How does a small binder grip a largely helical surface on which acidic side chains lie close to aromatic and aliphatic ones? Charged groups are costly to pull out of water unless they find a partner, while nonpolar groups gain from being covered by something of the right shape. A site on a recombinase from Halochromatium poses both problems, and the binder here is a 114-residue nanobody.

Target sequence: MMLGPEQLSPEQIEKDNERLLSAFEQWLGDAGLSEATVDRHVTNISFFLEHFLQYYDAVDARNGAEYVAEFLGDWFIRKAMWSSEASIKGNAASLKKFYAFLAERGEVEQQVVKDLNQTIKAGMPLWLESMRRYMDLDEDEW

Starting nanobody: QVQLVESGGGLVQAGGSLRLSCAASGSTKYIYSWGWYRQAPGKQRELVAAIFHDGSTNYADSVKGRFTLSRDNAKNTVYLQMNSLKPEDTAVYYCNVQQKHEYWGQGTQVTVSS

Folding the sequences together gives this model.
């Protein structure tokens, strides 16, 4: 169901994600980051946009910042085979860069970036503790 | 949109070595998992080894210490070095890529004779 002029269909979101990821890659490269670092950030954001935000419902990237606590604090831990304290921190860094990139383009308000940064700061200790508990249960139970 | 070509399978005596290759072509950006699964007759497909975009790896317990997965970005290829092969390693080995979509190779047969 389309909810307004800025709402995209699932197919439009898929195409828009491809466009945004390509633009984000260029933006990181223009900032002077190495190819390896750019690839890591863009692949982290690709996973967030194309798997997590589409997991239950198709969510536009511009509306995705409010789901970051759910992503890093629960879904990523359970669903990504490479989840770890280090990759949670790495994904958080990528998400901050991505939403800063969107804000610079005028696609989200600066308040979205500020709120995201605060969510990450407040949530990180809890997310790392959740990751540690998940690893203990996984090893013990399986 | 991603095509995977496996090579390097074959017949080898127990204790021997093989190196499998999987070359990717097409839309290969943003691959977050690249690796190998295997399936022996009458059994379910199982993970053998995967390398992730952050450089971490995951190996099945049955192959740890014997198999090594590596990625060559310049050739857009992953390699599975299989040492100290056992008859139990006999299976069709499938390359797997996880990206926006999941892609599989056609498989390459590995047969380890006693």
């Amino acid at each position: 169901m389309m909810l307004g002029p800025e709402q995209l269909s699932p197919e439009q979101i898929e195409k828009d994600n491809e466009r945004l990821l390509s633009a984000f890659e260029q933006w990181l490269g223009d900032a002077g980051l190495s190819e390896a670092t750019v690839d890591r950030h863009v692949t982290n954001i690709s996973f967030f946009l194309e798997h997590f935000l589409q997991y239950y419902d198709a969510v536009d990237a511009r509306n995705g910042a409010e789901y970051v606590a759910e992503f890093l604090g629960d879904w990523f831990i359970r669903k990504a085979m490479w989840s770890s304290e280090a990759s949670i921190k790495g994904n958080a860094a990528s998400l901050k860069k991505f939403y800063a990139f969107l804000a610079e383009r005028g696609e989200v308000e600066q308040q979205v970036v500020k709120d995201l940064n605060q969510t990450i700061k407040a949530g990180m200790p809890l997310w790392l503790e959740s990751m540690r508990r998940y690893m203990d249960l996984d090893e013990d139970e399986w | 949109q991603v095509q995977l070509v496996e090579s390097g399978g074959g017949l080898v005596q127990a204790g021997g070595s093989l190196r499998l290759s999987c070359a990717a072509s097409g839309s290969t950006k943003y691959i977050y998992s690249w690796g190998w699964y295997r399936q022996a007759p009458g059994k379910q497909r199982e993970l053998v080894a995967a390398i992730f975009h952050d450089g971490s790896t995951n190996y099945a317990d049955s192959v740890k210490g014997r198999f090594t997965l590596s990625r060559d970005n310049a050739k857009n290829t992953v390699y599975l070095q299989m040492n100290s092969l056992k008859p139990e390693d006999t299976a069709v080995y499938y390359c797997n890529v996880q990206q926006k979509h999941e892609y599989w190779g056609q498989g390459t047969q590995v047969t380890v004779s006693s």

Every complex described is a computed model, and every binding outcome is a prediction rather than a measurement. Residues are numbered sequentially along each chain, not by an antibody scheme. Each mutant is made from, and compared with, the best design so far, called the baseline.

## Mutant 1: Y32N

Is Y32N, in the binder's CDR1 loop, a favourable change for binding the target?

Prediction: No, unfavourable. Binder Tyr32 rests against the target's Phe47, His51 and Trp82 and hydrogen-bonds to His51. Asparagine still reaches Phe47 and Trp82 but loses His51 altogether, probably because it is too short to span this aromatic cluster. The starting design remains the baseline.

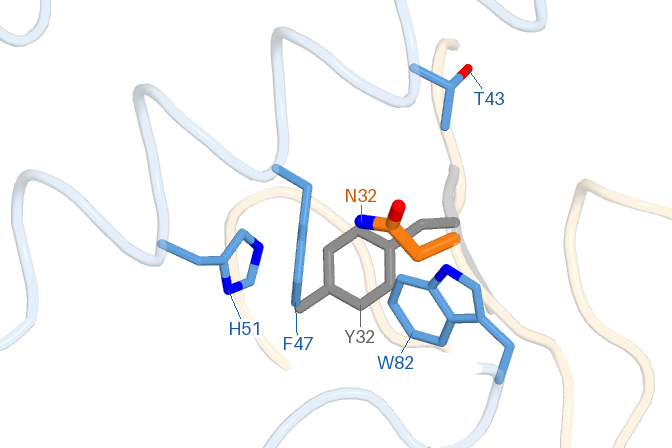
Y32N beside target Phe47, His51 and Trp82, with the old side chain in gray, the new one in orange and target residues in blue. The close-ups each come from a single predicted structure, whose polar contacts are dashed; only those that persist from model to model count as bonds in the text.

## Mutant 2: F52K

Would you expect F52K, in CDR2, to help this binder engage the target?

Prediction: No, it should greatly hinder engagement. Binder Phe52 lies against the target's Met81 and Trp82, two nonpolar loop residues. With lysine there, the model finds no reliable placement for the binder. A likely reason is that a flexible, charged chain makes a poor cover for this greasy patch.

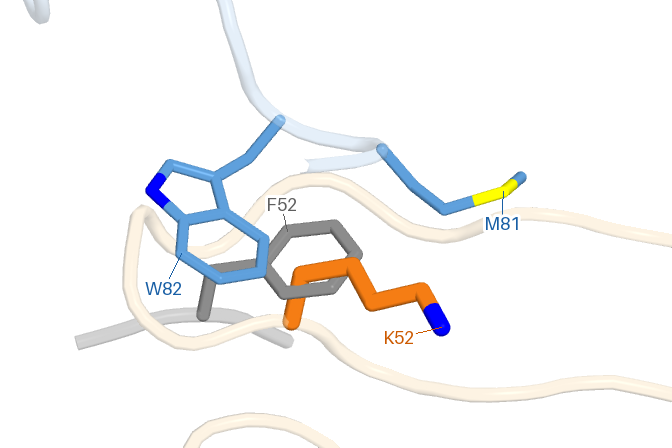
F52K next to target Met81 and Trp82.

## Mutant 3: Y30K

Does the CDR1 mutant Y30K bind the target less or more avidly than the baseline?

Prediction: Much less avidly. Binder Tyr30 sits against the target's Leu21, Val42 and Ser46 and hydrogen-bonds to Glu25. Lysine could in principle pair with that glutamate, but no dependable bound arrangement emerges. Positive charge apparently cannot stand in for the ring.

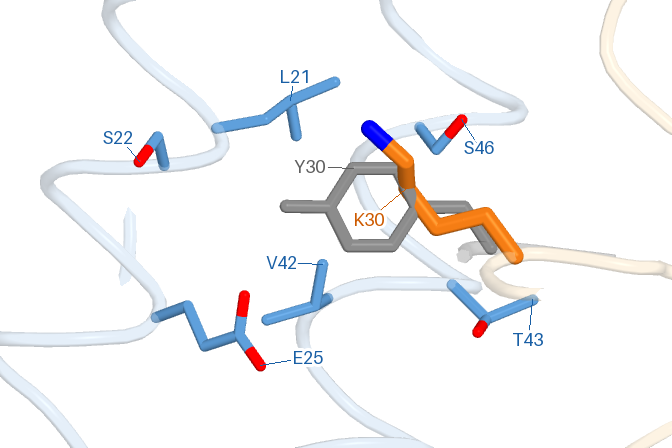
Y30K among target Leu21, Glu25, Val42 and Ser46.

## Mutant 4: Y30L

Is binding to the target enhanced by Y30L?

Prediction: No, sharply diminished. Leucine is nonpolar, like the target's Leu21 and Val42, but it lacks tyrosine's reach, flat face and hydroxyl. The modelled complex is too uncertain to yield new contacts, though the outcome suggests that hydrophobicity alone is not enough here.

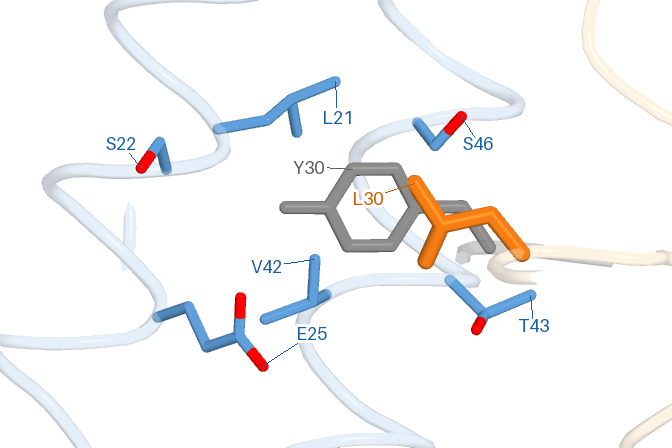
Y30L with target Leu21, Glu25, Val42 and Ser46.

## Mutant 5: K100N

Could you say whether K100N, in CDR3, is a favourable change for binding?

Prediction: No, strongly unfavourable. Binder Lys100 lies along the target's Glu14 and Glu50 and forms salt bridges with Glu14 and Glu18. Short, neutral asparagine cannot form such ion pairs, which plausibly explains why this mutant has no convincing bound position.

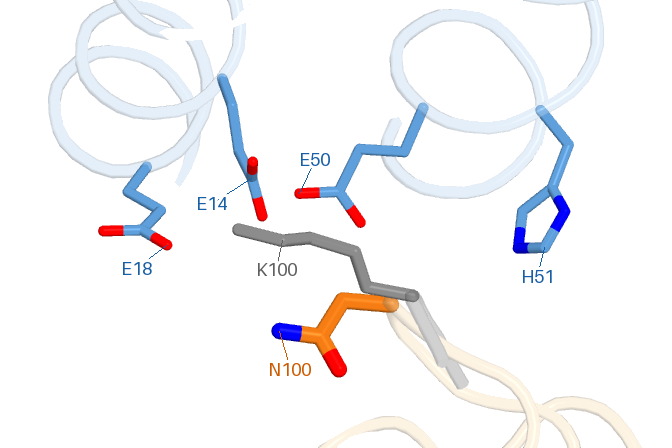
K100N near target Glu14, Glu18, Glu50 and His51.

## Mutant 6: H101D

Would you expect H101D, also in CDR3, to help the binder engage the target?

Prediction: Yes, it should help. Neither His101 nor Asp101 of the binder keeps up any contact with the target, so the contacts do not explain the gain. An indirect effect on the loop that carries Lys100 is possible but unproven. H101D is carried forward into the new baseline.

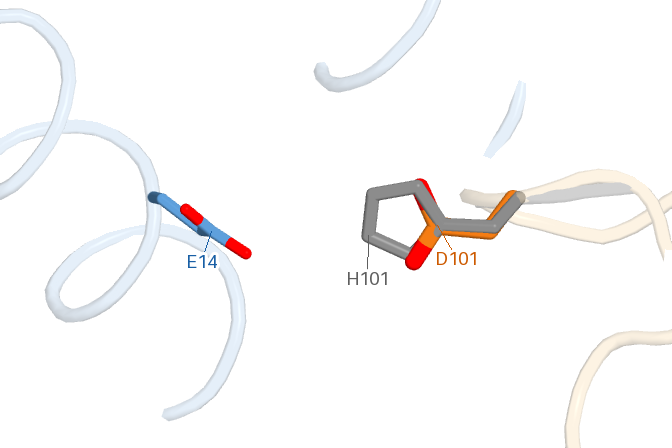
H101D shown with target Glu14.

## Mutant 7: K29H

With K29H in CDR1, does the nanobody bind less or more avidly than the baseline?

Prediction: Far less avidly. Binder Lys29 forms a salt bridge with the target's Glu25, whereas histidine, shorter and mostly uncharged at neutral pH, makes no lasting contact. Elsewhere, binder Tyr32 gains contact with target Thr43 and Ser46, including a hydrogen bond to Ser46. That does not appear to repay the lost ion pair.

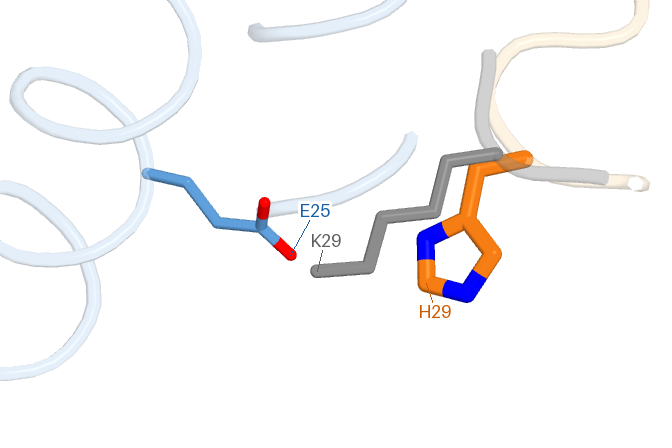
K29H alongside target Glu25.

## Mutant 8: Y32D

Does Y32D enhance binding to the target?

Prediction: No, binding is greatly diminished. The mutation removes the ring that meets the target's Phe47, His51 and Trp82, and the binder can no longer be placed with confidence. Similarly sized asparagine costs less, which suggests an added penalty for putting a negative charge among these aromatic residues.

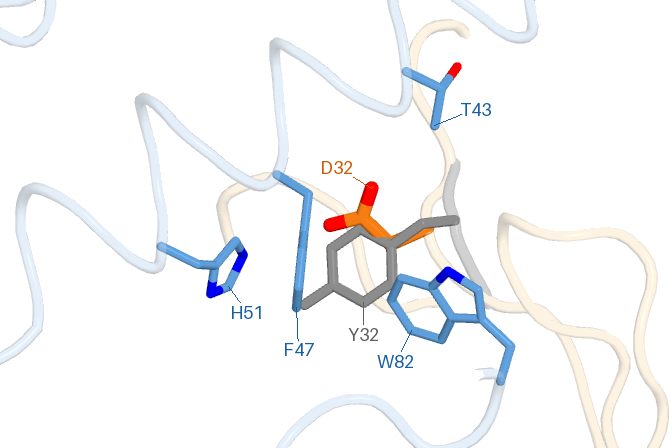
The Y32D mutant laid onto the earlier design's pose, with target Phe47, His51 and Trp82.

## Mutant 9: K100I

Is K100I a favourable mutation for binding the target?

Prediction: No, highly unfavourable. Isoleucine keeps contact with the target's Glu50 but gives up the salt bridges to Glu14 and Glu18 and a backbone hydrogen bond to His51. The effects spread to CDR1: binder Tyr30 and Tyr32 lose their hydrogen bonds to target Glu25 and His51, respectively, while Tyr32 picks up target Thr43 and Ser46. Since polar and nonpolar replacements both fare badly, lysine's charge is probably what matters.

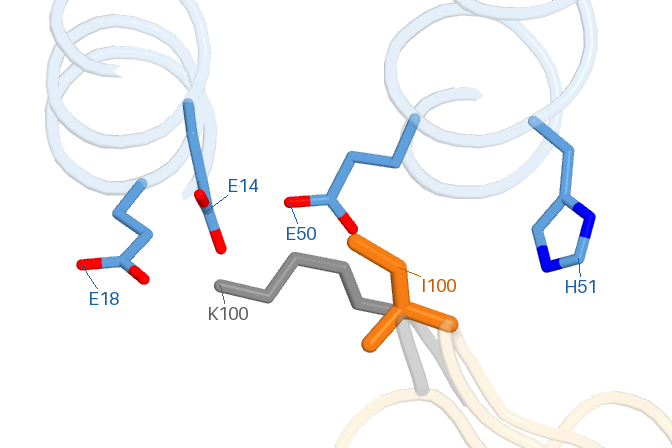
K100I with target Glu14, Glu18, Glu50 and His51.

## Mutant 10: F52M

Should F52M help this binder engage the target?

Prediction: No, it should hinder engagement severely. Methionine touches the target's Met81 and Trp82, just as phenylalanine does. Meanwhile, binder Tyr32 trades its hydrogen bond to target His51 for one to Ser46 and gains contact with Thr43. These changes hardly account for so large a loss, but a flat, rigid ring may fit the loop better than a flexible chain.

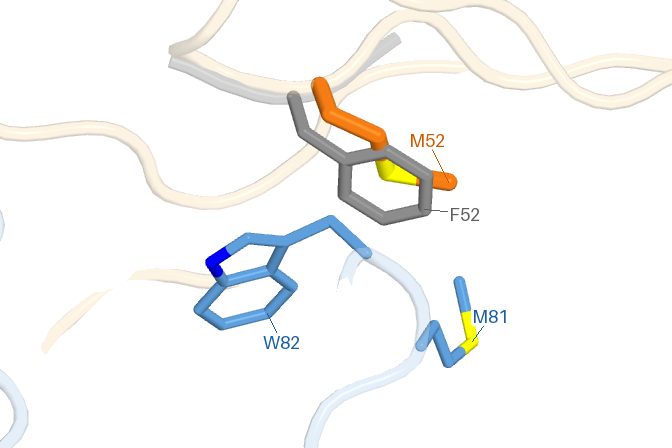
F52M beside target Met81 and Trp82.

## Mutant 11: Y30S

Can you tell whether the Y30S mutant binds less or more avidly than the baseline?

Prediction: Much less avidly. Serine only grazes the target's Val42, Thr43 and Ser46, and tyrosine's contacts with Leu21 and Glu25 are gone. Binder Gln99 also loses its backbone hydrogen bond to target His51, although binder Tyr32 gains target Thr43 and Ser46. So small a side chain probably leaves this part of the site unfilled.

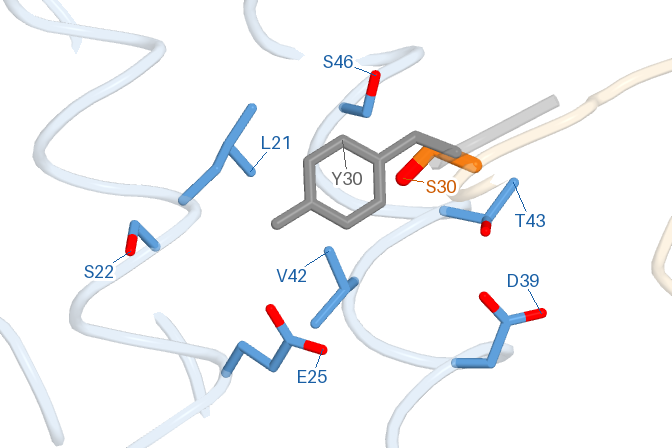
Y30S among target Leu21, Glu25, Val42, Thr43 and Ser46.

## Mutant 12: Y30M

Is binding enhanced in the Y30M mutant?

Prediction: No, diminished. Methionine holds on to the target's Val42 and Ser46 but loses Leu21 and the hydrogen bond to Glu25. The setback is milder than with lysine, leucine or serine, perhaps because a long, uncharged, adaptable chain fills part of the ring's space.

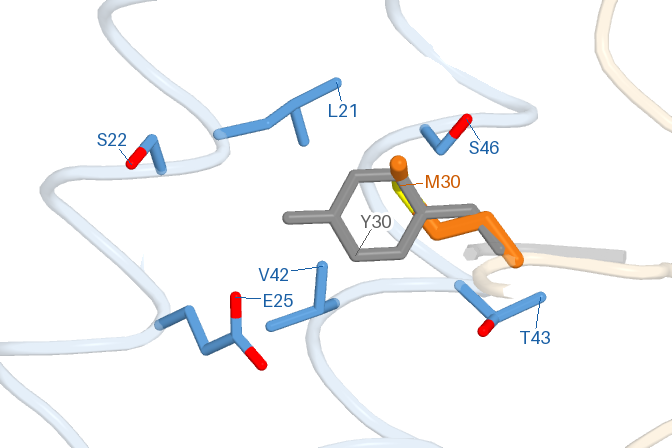
Y30M near target Leu21, Glu25, Val42 and Ser46.

## Mutant 13: Y32I

Would you call Y32I a favourable change for binding?

Prediction: No, unfavourable. Like asparagine, isoleucine keeps the target's Phe47 and Trp82 but neither touches nor hydrogen-bonds to His51. The same loss with a polar and a nonpolar side chain suggests that tyrosine's value lies in its length and its hydroxyl-tipped ring.

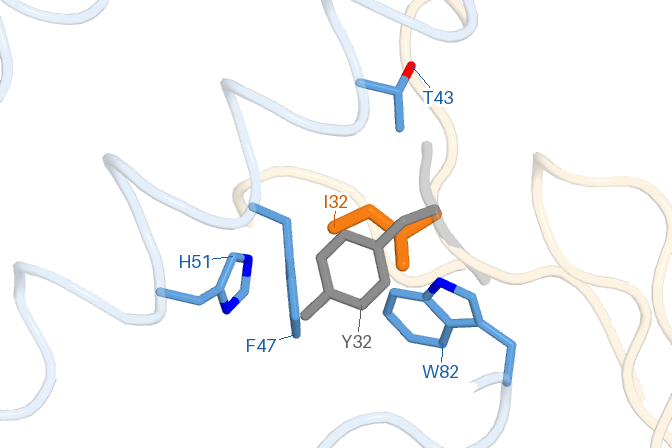
Y32I with target Phe47, His51 and Trp82.

## Mutant 14: S33D

Would you expect S33D, in CDR1, to help engagement with the target?

Prediction: No, it should hinder engagement badly. Binder Ser33 merely brushes the target's Met81, yet with aspartate there is no trustworthy model of the complex. So slight a contact explains little. A larger, charged group may be unwelcome beside the nonpolar loop, or it may disturb the binder's own structure.

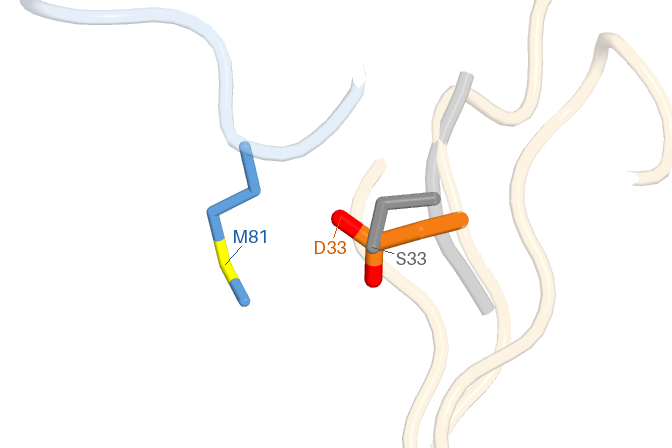
S33D next to target Met81.

## Mutant 15: F52H

Does the F52H mutant bind less or more avidly than the baseline?

Prediction: About equally avidly. Histidine preserves the contacts with the target's Met81 and Trp82. Binder Tyr32 adds target Thr43 and Ser46 while keeping its hydrogen bond to His51. Set beside lysine and methionine, this result points to a flat aromatic ring as the useful feature at position 52. With no clear gain, the baseline keeps Phe52.

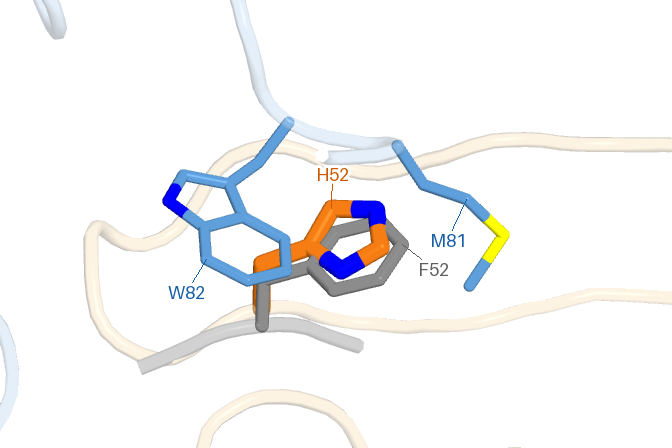
F52H alongside target Met81 and Trp82.

## Mutant 16: Y30W

Is binding to the target enhanced by Y30W?

Prediction: Yes, enhanced. Tryptophan retains the target's Leu21 and Val42 and adds Ser22 and Thr43, while giving up Ser46 and the hydrogen bond to Glu25. The broader ring seems to cover these helices well enough to outweigh that bond. Y30W joins H101D in the baseline.

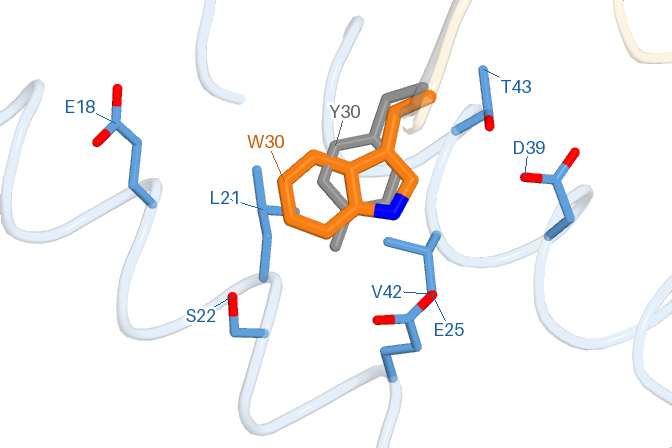
Y30W among target Leu21, Ser22, Glu25, Val42 and Thr43.

## Mutant 17: D54F

Is D54F, in CDR2, a favourable change for binding the target?

Prediction: No, unfavourable. Binder Asp54 only skims the target's Arg40, Trp82 and Ser87, whereas phenylalanine presses against these and Asn44. Binder Tyr32 also gains target Thr43 and Ser46, but binder Trp30 loses target Ser22. The added contacts do not explain the decline. Aspartate's charge may be useful near Arg40, or the bulky ring may nudge the binder out of its better fit.

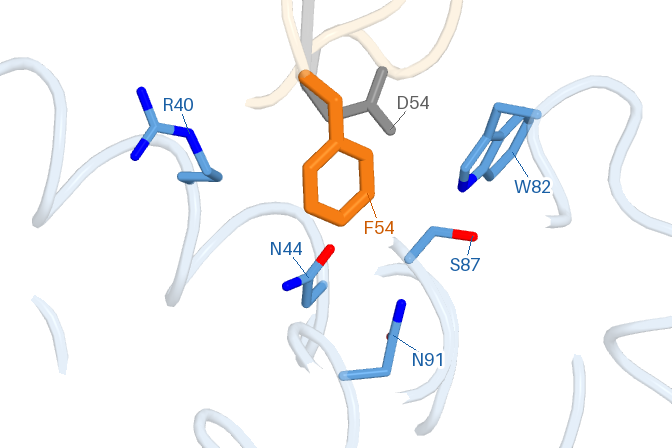
D54F with target Arg40, Asn44, Trp82 and Ser87.

## The resulting design

The best design carries Y30W and H101D. It is predicted to bind far better than the starting nanobody, and its interface is modelled with confidence.

Final sequence: QVQLVESGGGLVQAGGSLRLSCAASGSTKWIYSWGWYRQAPGKQRELVAAIFHDGSTNYADSVKGRFTLSRDNAKNTVYLQMNSLKPEDTAVYYCNVQQKDEYWGQGTQVTVSS

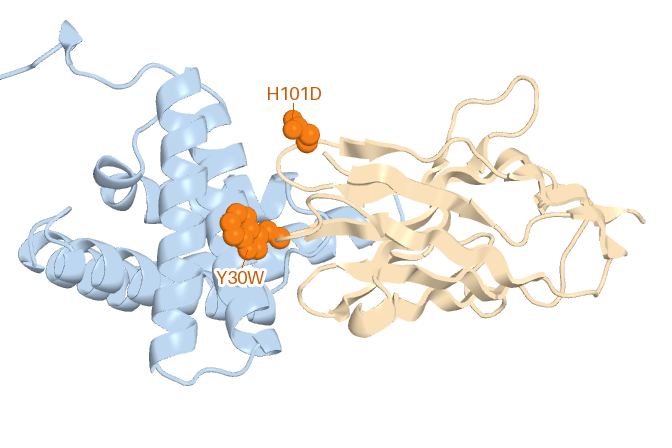
The whole final complex, with the target in pale blue, the binder in pale orange and the side chains changed by Y30W and H101D as orange spheres.

## What this target wants

The predictions favour aromatic rings on the site's nonpolar patches. Binder position 30 does best with tryptophan, then tyrosine, over target Leu21 and Val42. Position 32 prefers tyrosine, which spans target Phe47, His51 and Trp82. Position 52 accepts phenylalanine or histidine against target Met81 and Trp82.

They also favour lysines opposite the glutamates: binder Lys29 for target Glu25, and binder Lys100 for target Glu14 and Glu18. Aspartate is preferred to histidine at binder position 101, for reasons the contacts leave open. Binder His53 and the backbone of Gln99 hydrogen-bond to target Asn44 and His51, respectively, though no mutant tests their importance.

The predictions argue against replacing the rings with small, aliphatic or charged side chains, removing either lysine's charge, or placing aspartate at binder position 33 or phenylalanine at 54. On this surface, they favour matching shape and charge over simply adding contacts.